Shaping a nanobody against a bacterial nucleotidyltransferase domain

A glutamate reaches out from a helix of the target and hydrogen-bonds to the backbone of a nanobody loop. Around it lies a largely helical surface with exposed tyrosines and a histidine. The target is a nucleotidyltransferase domain-containing protein from Pseudomonadota, and the binder is a nanobody (VHH).

Target sequence: MHVYAFGSLCRGEMSKYSDIDLLALVNDKDDRFDSDIYSIYSYERLDELWKEGNPFAWHLFLESKLIYSDDRSDYLRGMGCPAIYRNYKDDFYKFSSLLYTSFEELVNGTKSYVFEMSNIFLAIRNLSICFSLAFLSDPVFSRGAALMIGNKSISIPMDVYSILEKARIMSTRGIGEHISQNEVQEVIKTSKIIHEWVISMESVNE

Starting nanobody: QVQLVESGGGLVQPGRSLRLSCAASGYISSKSVLAWYRQAPGKQRELVASIFPKGLALYADSVKGRFTISRDNGKNTVYLQMNSLKPEDTAVYYCNVVVRGYWGQGTQVTVSS

Computed backbone of the complex, before any changes:
Amino acid sequence: MHVYAFGSLCRGEMSKYSDIDLLALVNDKDDRFDSDIYSIYSYERLDELWKEGNPFAWHLFLESKLIYSDDRSDYLRGMGCPAIYRNYKDDFYKFSSLLYTSFEELVNGTKSYVFEMSNIFLAIRNLSICFSLAFLSDPVFSRGAALMIGNKSISIPMDVYSILEKARIMSTRGIGEHISQNEVQEVIKTSKIIHEWVISMESVNE
Amino acid sequence: QVQLVESGGGLVQPGRSLRLSCAASGYISSKSVLAWYRQAPGKQRELVASIFPKGLALYADSVKGRFTISRDNGKNTVYLQMNSLKPEDTAVYYCNVVVRGYWGQGTQVTVSS
Repeated sequence: MHVYAFGSLCRGEMSKYSDIDLLALVNDKDDRFDSDIYSIYSYERLDELWKEGNPFAWHLFLESKLIYSDDRSDYLRGMGCPAIYRNYKDDFYKFSSLLYTSFEELVNGTKSYVFEMSNIFLAIRNLSICFSLAFLSDPVFSRGAALMIGNKSISIPMDVYSILEKARIMSTRGIGEHISQNEVQEVIKTSKIIHEWVISMESVNE
Repeated sequence: QVQLVESGGGLVQPGRSLRLSCAASGYISSKSVLAWYRQAPGKQRELVASIFPKGLALYADSVKGRFTISRDNGKNTVYLQMNSLKPEDTAVYYCNVVVRGYWGQGTQVTVSS
């Protein structure tokens, strides 16, 4: 088996709410690895991601470090560069659909507002990652990706961005501070900005 | 393959109303956001209104309060009710499946005395 660190740890970007992004490569189910802590993949599945040019493969290729291996080999380094990322249109559709579904639920007064806000953040981040990988020379994979893609950066207020990020941390880690109804309303007020941002990301006409 | 066909455009006097319709053929996900755009001569195409699957509607500031977007998911149809029309509303109006990039051929709206 192989274990890698990736993402913020490899960038030297640690905060109070930072997670340690860990990858475990295993042949079969391995009870040593808690799926709440590790991203657990088979070697076969990871090989598929490399062949697809998947954004996660590119994230690992650019921003990972070997922690441990049974045979002292570096499996990710041995695979070389992932294939060219070609799936932008499908990934854009997937994440924008999630964004729109979750935003409409939030506006309609869902009781699960932390869950929907978490999905909004996930979608915004992944739309930005996919855009950067498809069209920018330096892809961006951080939680701040939507702020770091040049003239396509999202223009929502920073306090709204922080509310969405807080909801994501609460939903995925079970940590963080309560999200108030005032904060939910601040997010809802940005519906038009977010919608126009998605449209600007869709119509990269070239 | 999806085809979008706009209808209901025409020549009207300022202050009058028109209702645009856009019928879709083929498969459109019930989760799709549908939109109306317009393009005036020599201008960039601009978003007018969008409608989400459960009825959330978003409008450009220039049409807010005057235009109403609606959808009938059973008929695969989106509508734009345009009230209090102004000369600056003169454009070709297009419907669109947001994200998928399906566009109709457009319908001309001309507001002139």

All structures and outcomes here come from computation, not experiment. Residues are numbered sequentially along each chain, not by an antibody scheme. Each round makes one edit to the template, meaning the best design so far.

Q: What does S50Y, in the nanobody's CDR2, do to the starting design?

A: Predicted affinity is far lower, so serine stays. Ser50 rests against the target's His195 and hydrogen-bonds to it. The tyrosine variant has no reliable modelled placement, but a plausible reading is that its ring cannot fit where the small serine sits.

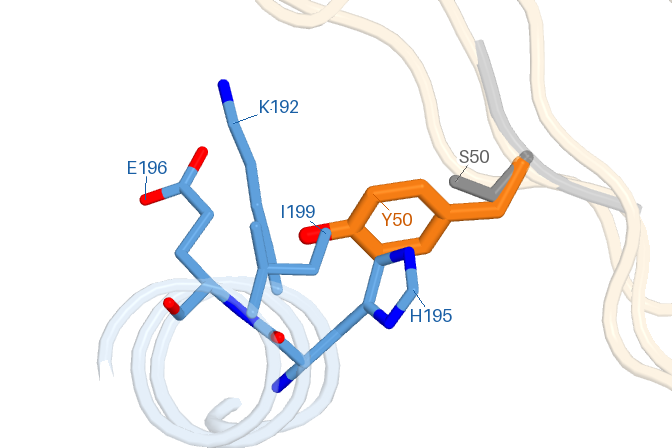
S50Y is overlaid on the template's pose, with the old side chain gray, the new one orange, and target residues Lys192, His195, Glu196 and Ile199 blue. These views use one predicted model apiece and draw its polar contacts as dashes; only those that persist from model to model count as bonds in the text.

Q: How does K31L in CDR1 fare?

A: It is predicted to bind more tightly and becomes the template. Lys31 has no consistent partner on the target, and Leu31 only grazes the target's Thr101. With so little new contact, the benefit may come from removing a long, charged side chain.

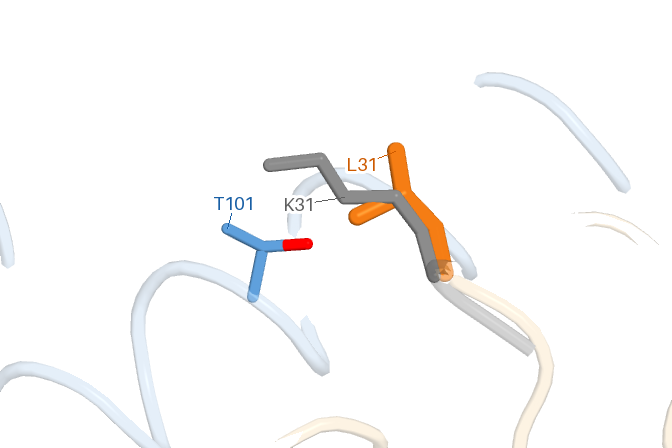
K31L is shown beside the target's Thr101.

Q: What happens when R100A shortens a CDR3 side chain?

A: The variant is predicted to bind more weakly and is set aside. The nanobody's Arg100 lies against the target's Tyr93, whereas alanine merely brushes the target's Glu202. Arginine's flat, charged tip often pairs well with aromatic rings, and losing that pairing could explain the drop.

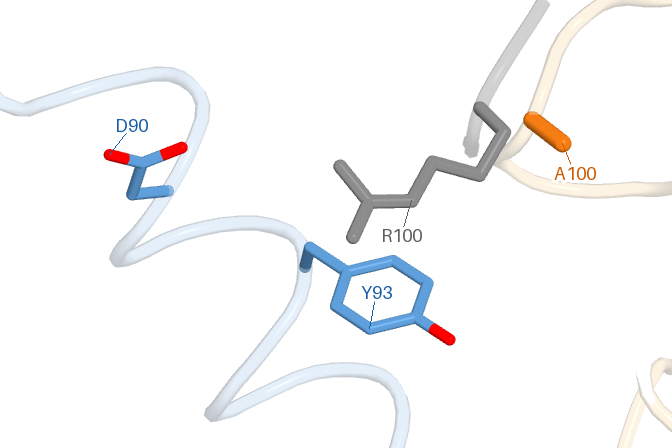
R100A is shown with the target's Asp90 and Tyr93.

Q: What about L58F, which puts a ring into CDR2?

A: Predicted affinity is lower, and leucine remains. In this template Leu58 touches the target's His195, while phenylalanine also reaches Ser191 and Lys192. The wider contact does not explain the loss, but it shows that touching more is not always an advantage.

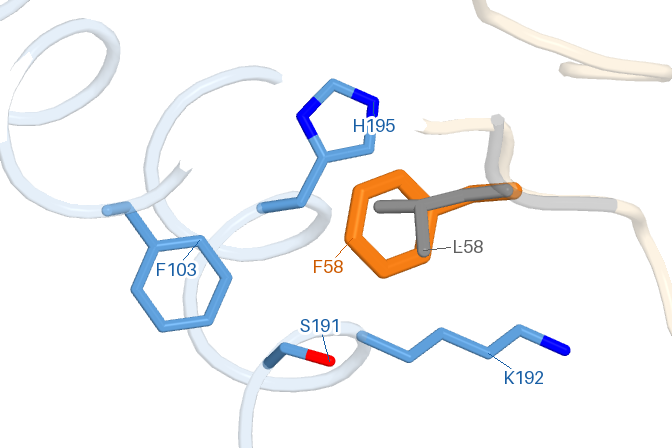
L58F appears among target residues Phe103, Ser191, Lys192 and His195.

Q: Back in CDR2, what does S50T do?

A: This variant is predicted to bind far more weakly, so Ser50 stays. Threonine has a hydroxyl that could in principle keep serine's hydrogen bond to the target's His195, yet no dependable complex emerges. Together with the tyrosine result, this suggests that even an extra methyl group crowds the spot.

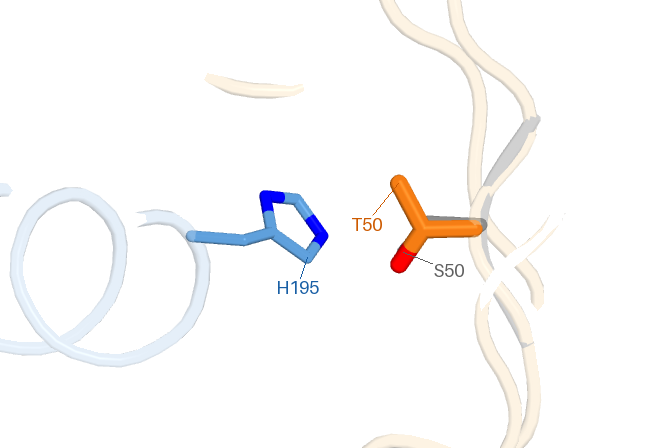
S50T is overlaid on the template's pose beside the target's His195.

Q: How does F52E, trading a CDR2 ring for an acid, turn out?

A: Predicted affinity is much lower, and the edit is dropped. Phe52 nestles against the target's Tyr100 and Glu104, while the variant cannot be placed with confidence. Glutamate probably both forfeits the ring packing and brings a negative charge close to Glu104.

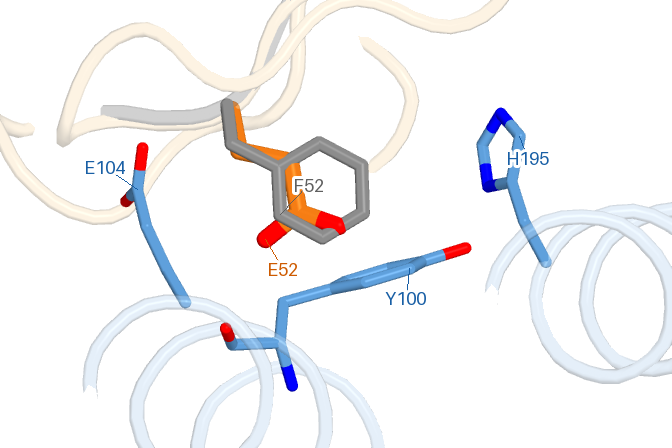
F52E is overlaid on the template's pose with target residues Tyr100, Glu104 and His195.

Q: What comes of L56I, swapping one isomer for another in CDR2?

A: The design is predicted to bind far more weakly, leaving the template unchanged. Both residues contact the target's Glu104 and Val107 and make a backbone hydrogen bond to Glu104. The nanobody's Phe52 even gains contact with the target's His195. These contacts do not account for the loss, though isoleucine's branch near the backbone may strain the loop.

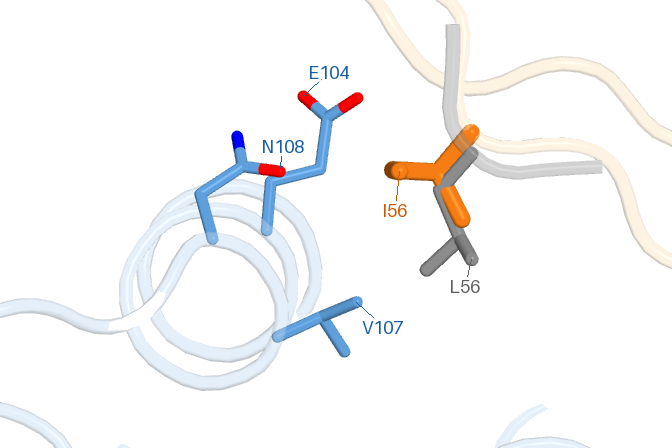
L56I is shown with the target's Glu104, Val107 and Asn108.

Q: And G55P, one position earlier?

A: Predicted affinity is far lower, so glycine is kept. The backbone of Gly55 hydrogen-bonds to the target's Glu104, and the variant's position on the target is uncertain. Proline lacks a backbone NH and restricts the chain's angles, so it likely disrupts both the bond and the turn.

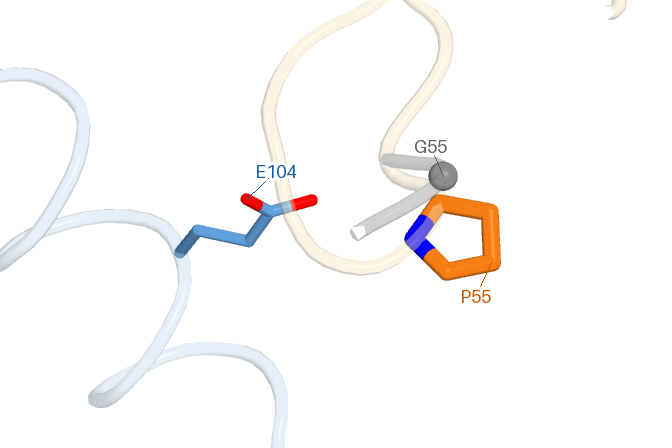
G55P is overlaid on the template's pose next to the target's Glu104.

Q: What does G101Y do in CDR3?

A: It is predicted to bind much more weakly and is discarded. Gly101 only skims the target's Glu202. Tyrosine presses against Glu202 and Asn205 and hydrogen-bonds to the latter, while the nanobody's Val99 gains packing with Glu202. These gains leave the result unexplained; perhaps the loop needs glycine's flexibility.

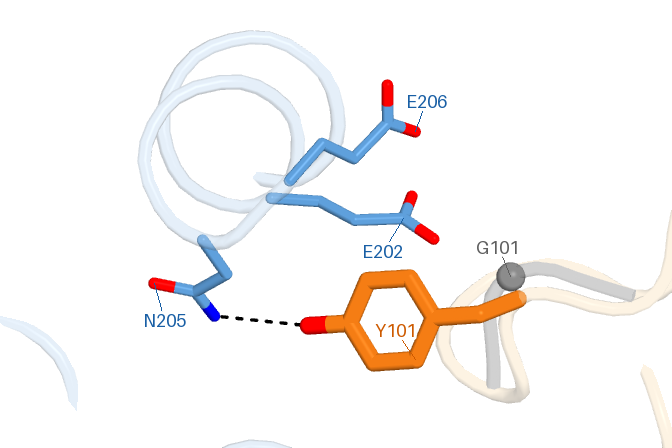
G101Y appears with target residues Glu202, Asn205 and Glu206.

Q: Next door in CDR3, how does R100W fare?

A: Predicted affinity is far lower, and arginine stays. Tryptophan lies against the target's Tyr93 as arginine does, so that contact alone is not enough. Since alanine also loses, arginine's charge may matter, possibly because the target's Asp90 is nearby.

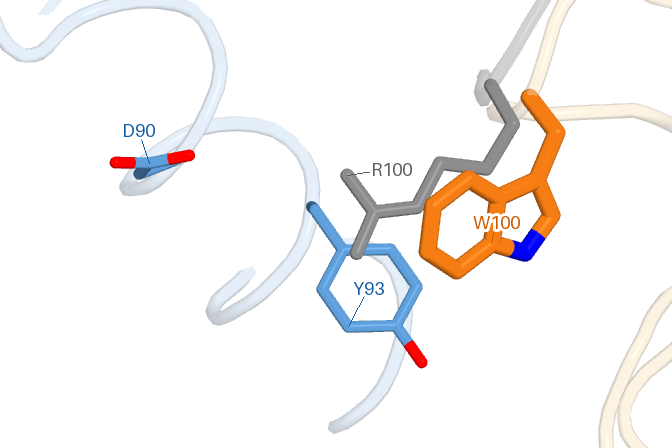
R100W is shown with the target's Asp90 and Tyr93.

Q: What happens with L56F in CDR2?

A: This design is predicted to bind more tightly and takes over as the template. Phe56 keeps leucine's backbone bond to the target's Glu104 and its packing with Glu104 and Val107, and also reaches Ser191. The ring seems to bridge two target helices without branching near the backbone as isoleucine does.

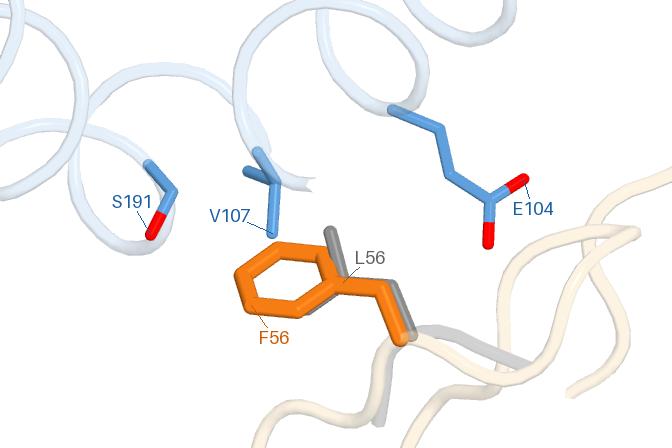
L56F is shown among the target's Glu104, Val107 and Ser191.

Q: What does F52Y, adding a hydroxyl in CDR2, bring?

A: Predicted affinity is lower, so Phe52 remains. Tyrosine preserves the contacts with the target's Tyr100 and Glu104 and adds packing and a hydrogen bond with His195. The nanobody's Val99 also picks up the target's Tyr100. The contacts offer no clear cause, but burying a polar group may cost more than the bond repays, which would fit the glutamate result too.

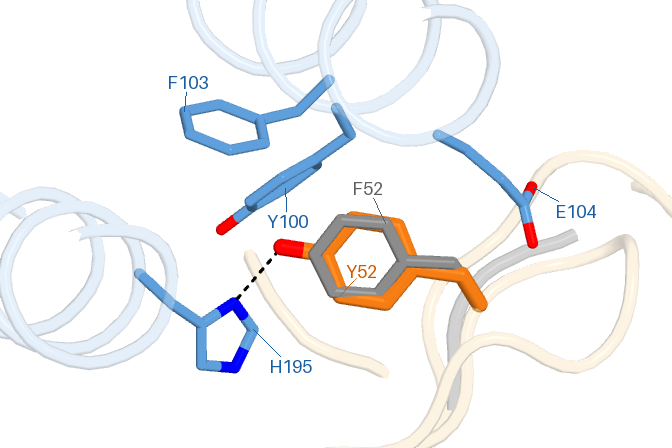
F52Y appears with target residues Tyr100, Phe103, Glu104 and His195.

Q: How does the round with S32Y in CDR1 go?

A: Predicted affinity is about the same, and the template stands. Ser32 scarcely reaches the target's Tyr93, while tyrosine settles against it, and the nanobody's Val99 gains contact with the target's Ser96. The extra packing apparently brings no net benefit.

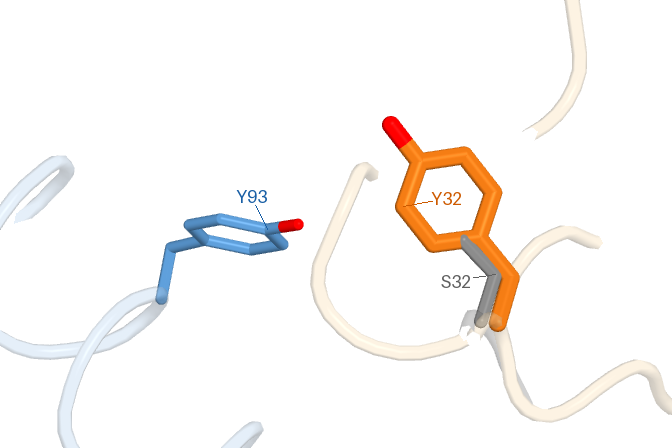
S32Y is shown beside the target's Tyr93.

Q: What follows when V99Q puts a polar side chain into CDR3?

A: Predicted affinity is higher, and the edit joins the template. Val99 contacts the target's Phe92 and Tyr93 and makes a backbone hydrogen bond to Glu202. Gln99 gives up Phe92 and that bond, lying instead along the target's Tyr93, Ser96 and Tyr100. Its length and amide may better suit this partly polar helix face.

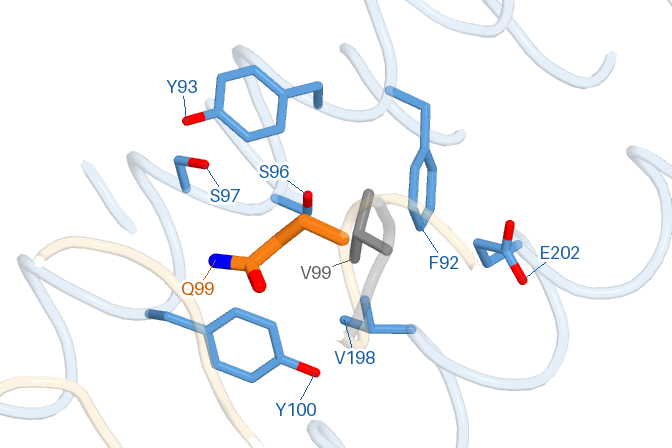
V99Q is shown with target residues including Phe92, Tyr93, Ser96, Tyr100 and Glu202.

Q: What does L31S do in CDR1?

A: The variant is predicted to bind about as tightly, so leucine is retained. In this template Leu31 sits against the target's Thr101, while serine makes only glancing contact with Tyr93, Ser97 and Thr101. This supports the idea that the earlier gain owes more to removing lysine than to adding leucine.

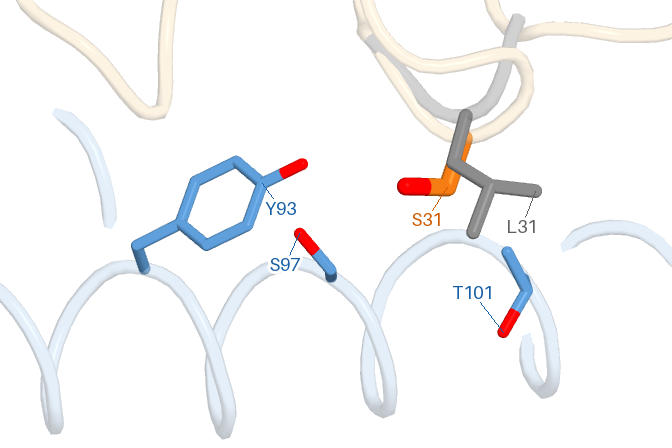
L31S appears with the target's Tyr93, Ser97 and Thr101.

The best design carries K31L, L56F and V99Q. It is predicted to bind far more tightly than the start, and its interface is modelled with confidence.

Final nanobody: QVQLVESGGGLVQPGRSLRLSCAASGYISSLSVLAWYRQAPGKQRELVASIFPKGFALYADSVKGRFTISRDNGKNTVYLQMNSLKPEDTAVYYCNVVQRGYWGQGTQVTVSS

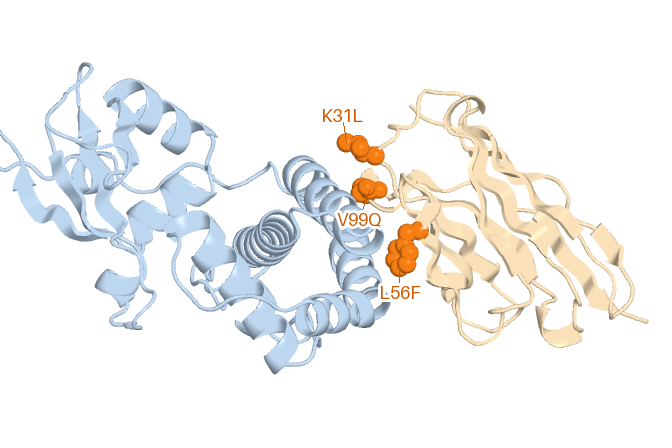
The final complex shows the target in pale blue and the nanobody in pale orange, with the side chains from K31L, L56F and V99Q as orange spheres.

Against this target, the predictions favor a closely fitted CDR2. That means a small serine at 50 for the target's His195, phenylalanine at 52 against its Tyr100 and Glu104, glycine at 55, phenylalanine at 56 spanning its Val107 and Ser191, and leucine at 58. The backbone of binder positions 54 to 56 holds the target's Glu104. Binder Lys54 and Asp61 form salt bridges with target Glu105 and Lys192 respectively, though no round tests them.

In CDR3, the predictions favor glutamine at 99 along the target's tyrosine-bearing helix, arginine at 100 against its Tyr93, and glycine at 101. CDR1 is more tolerant, accepting leucine or serine at 31 and serine or tyrosine at 32. The changes to avoid, by these predictions, are added bulk at 50, 58 or 101, polar groups at 52, proline at 55, branching near the backbone at 56, and loss of the arginine at 100.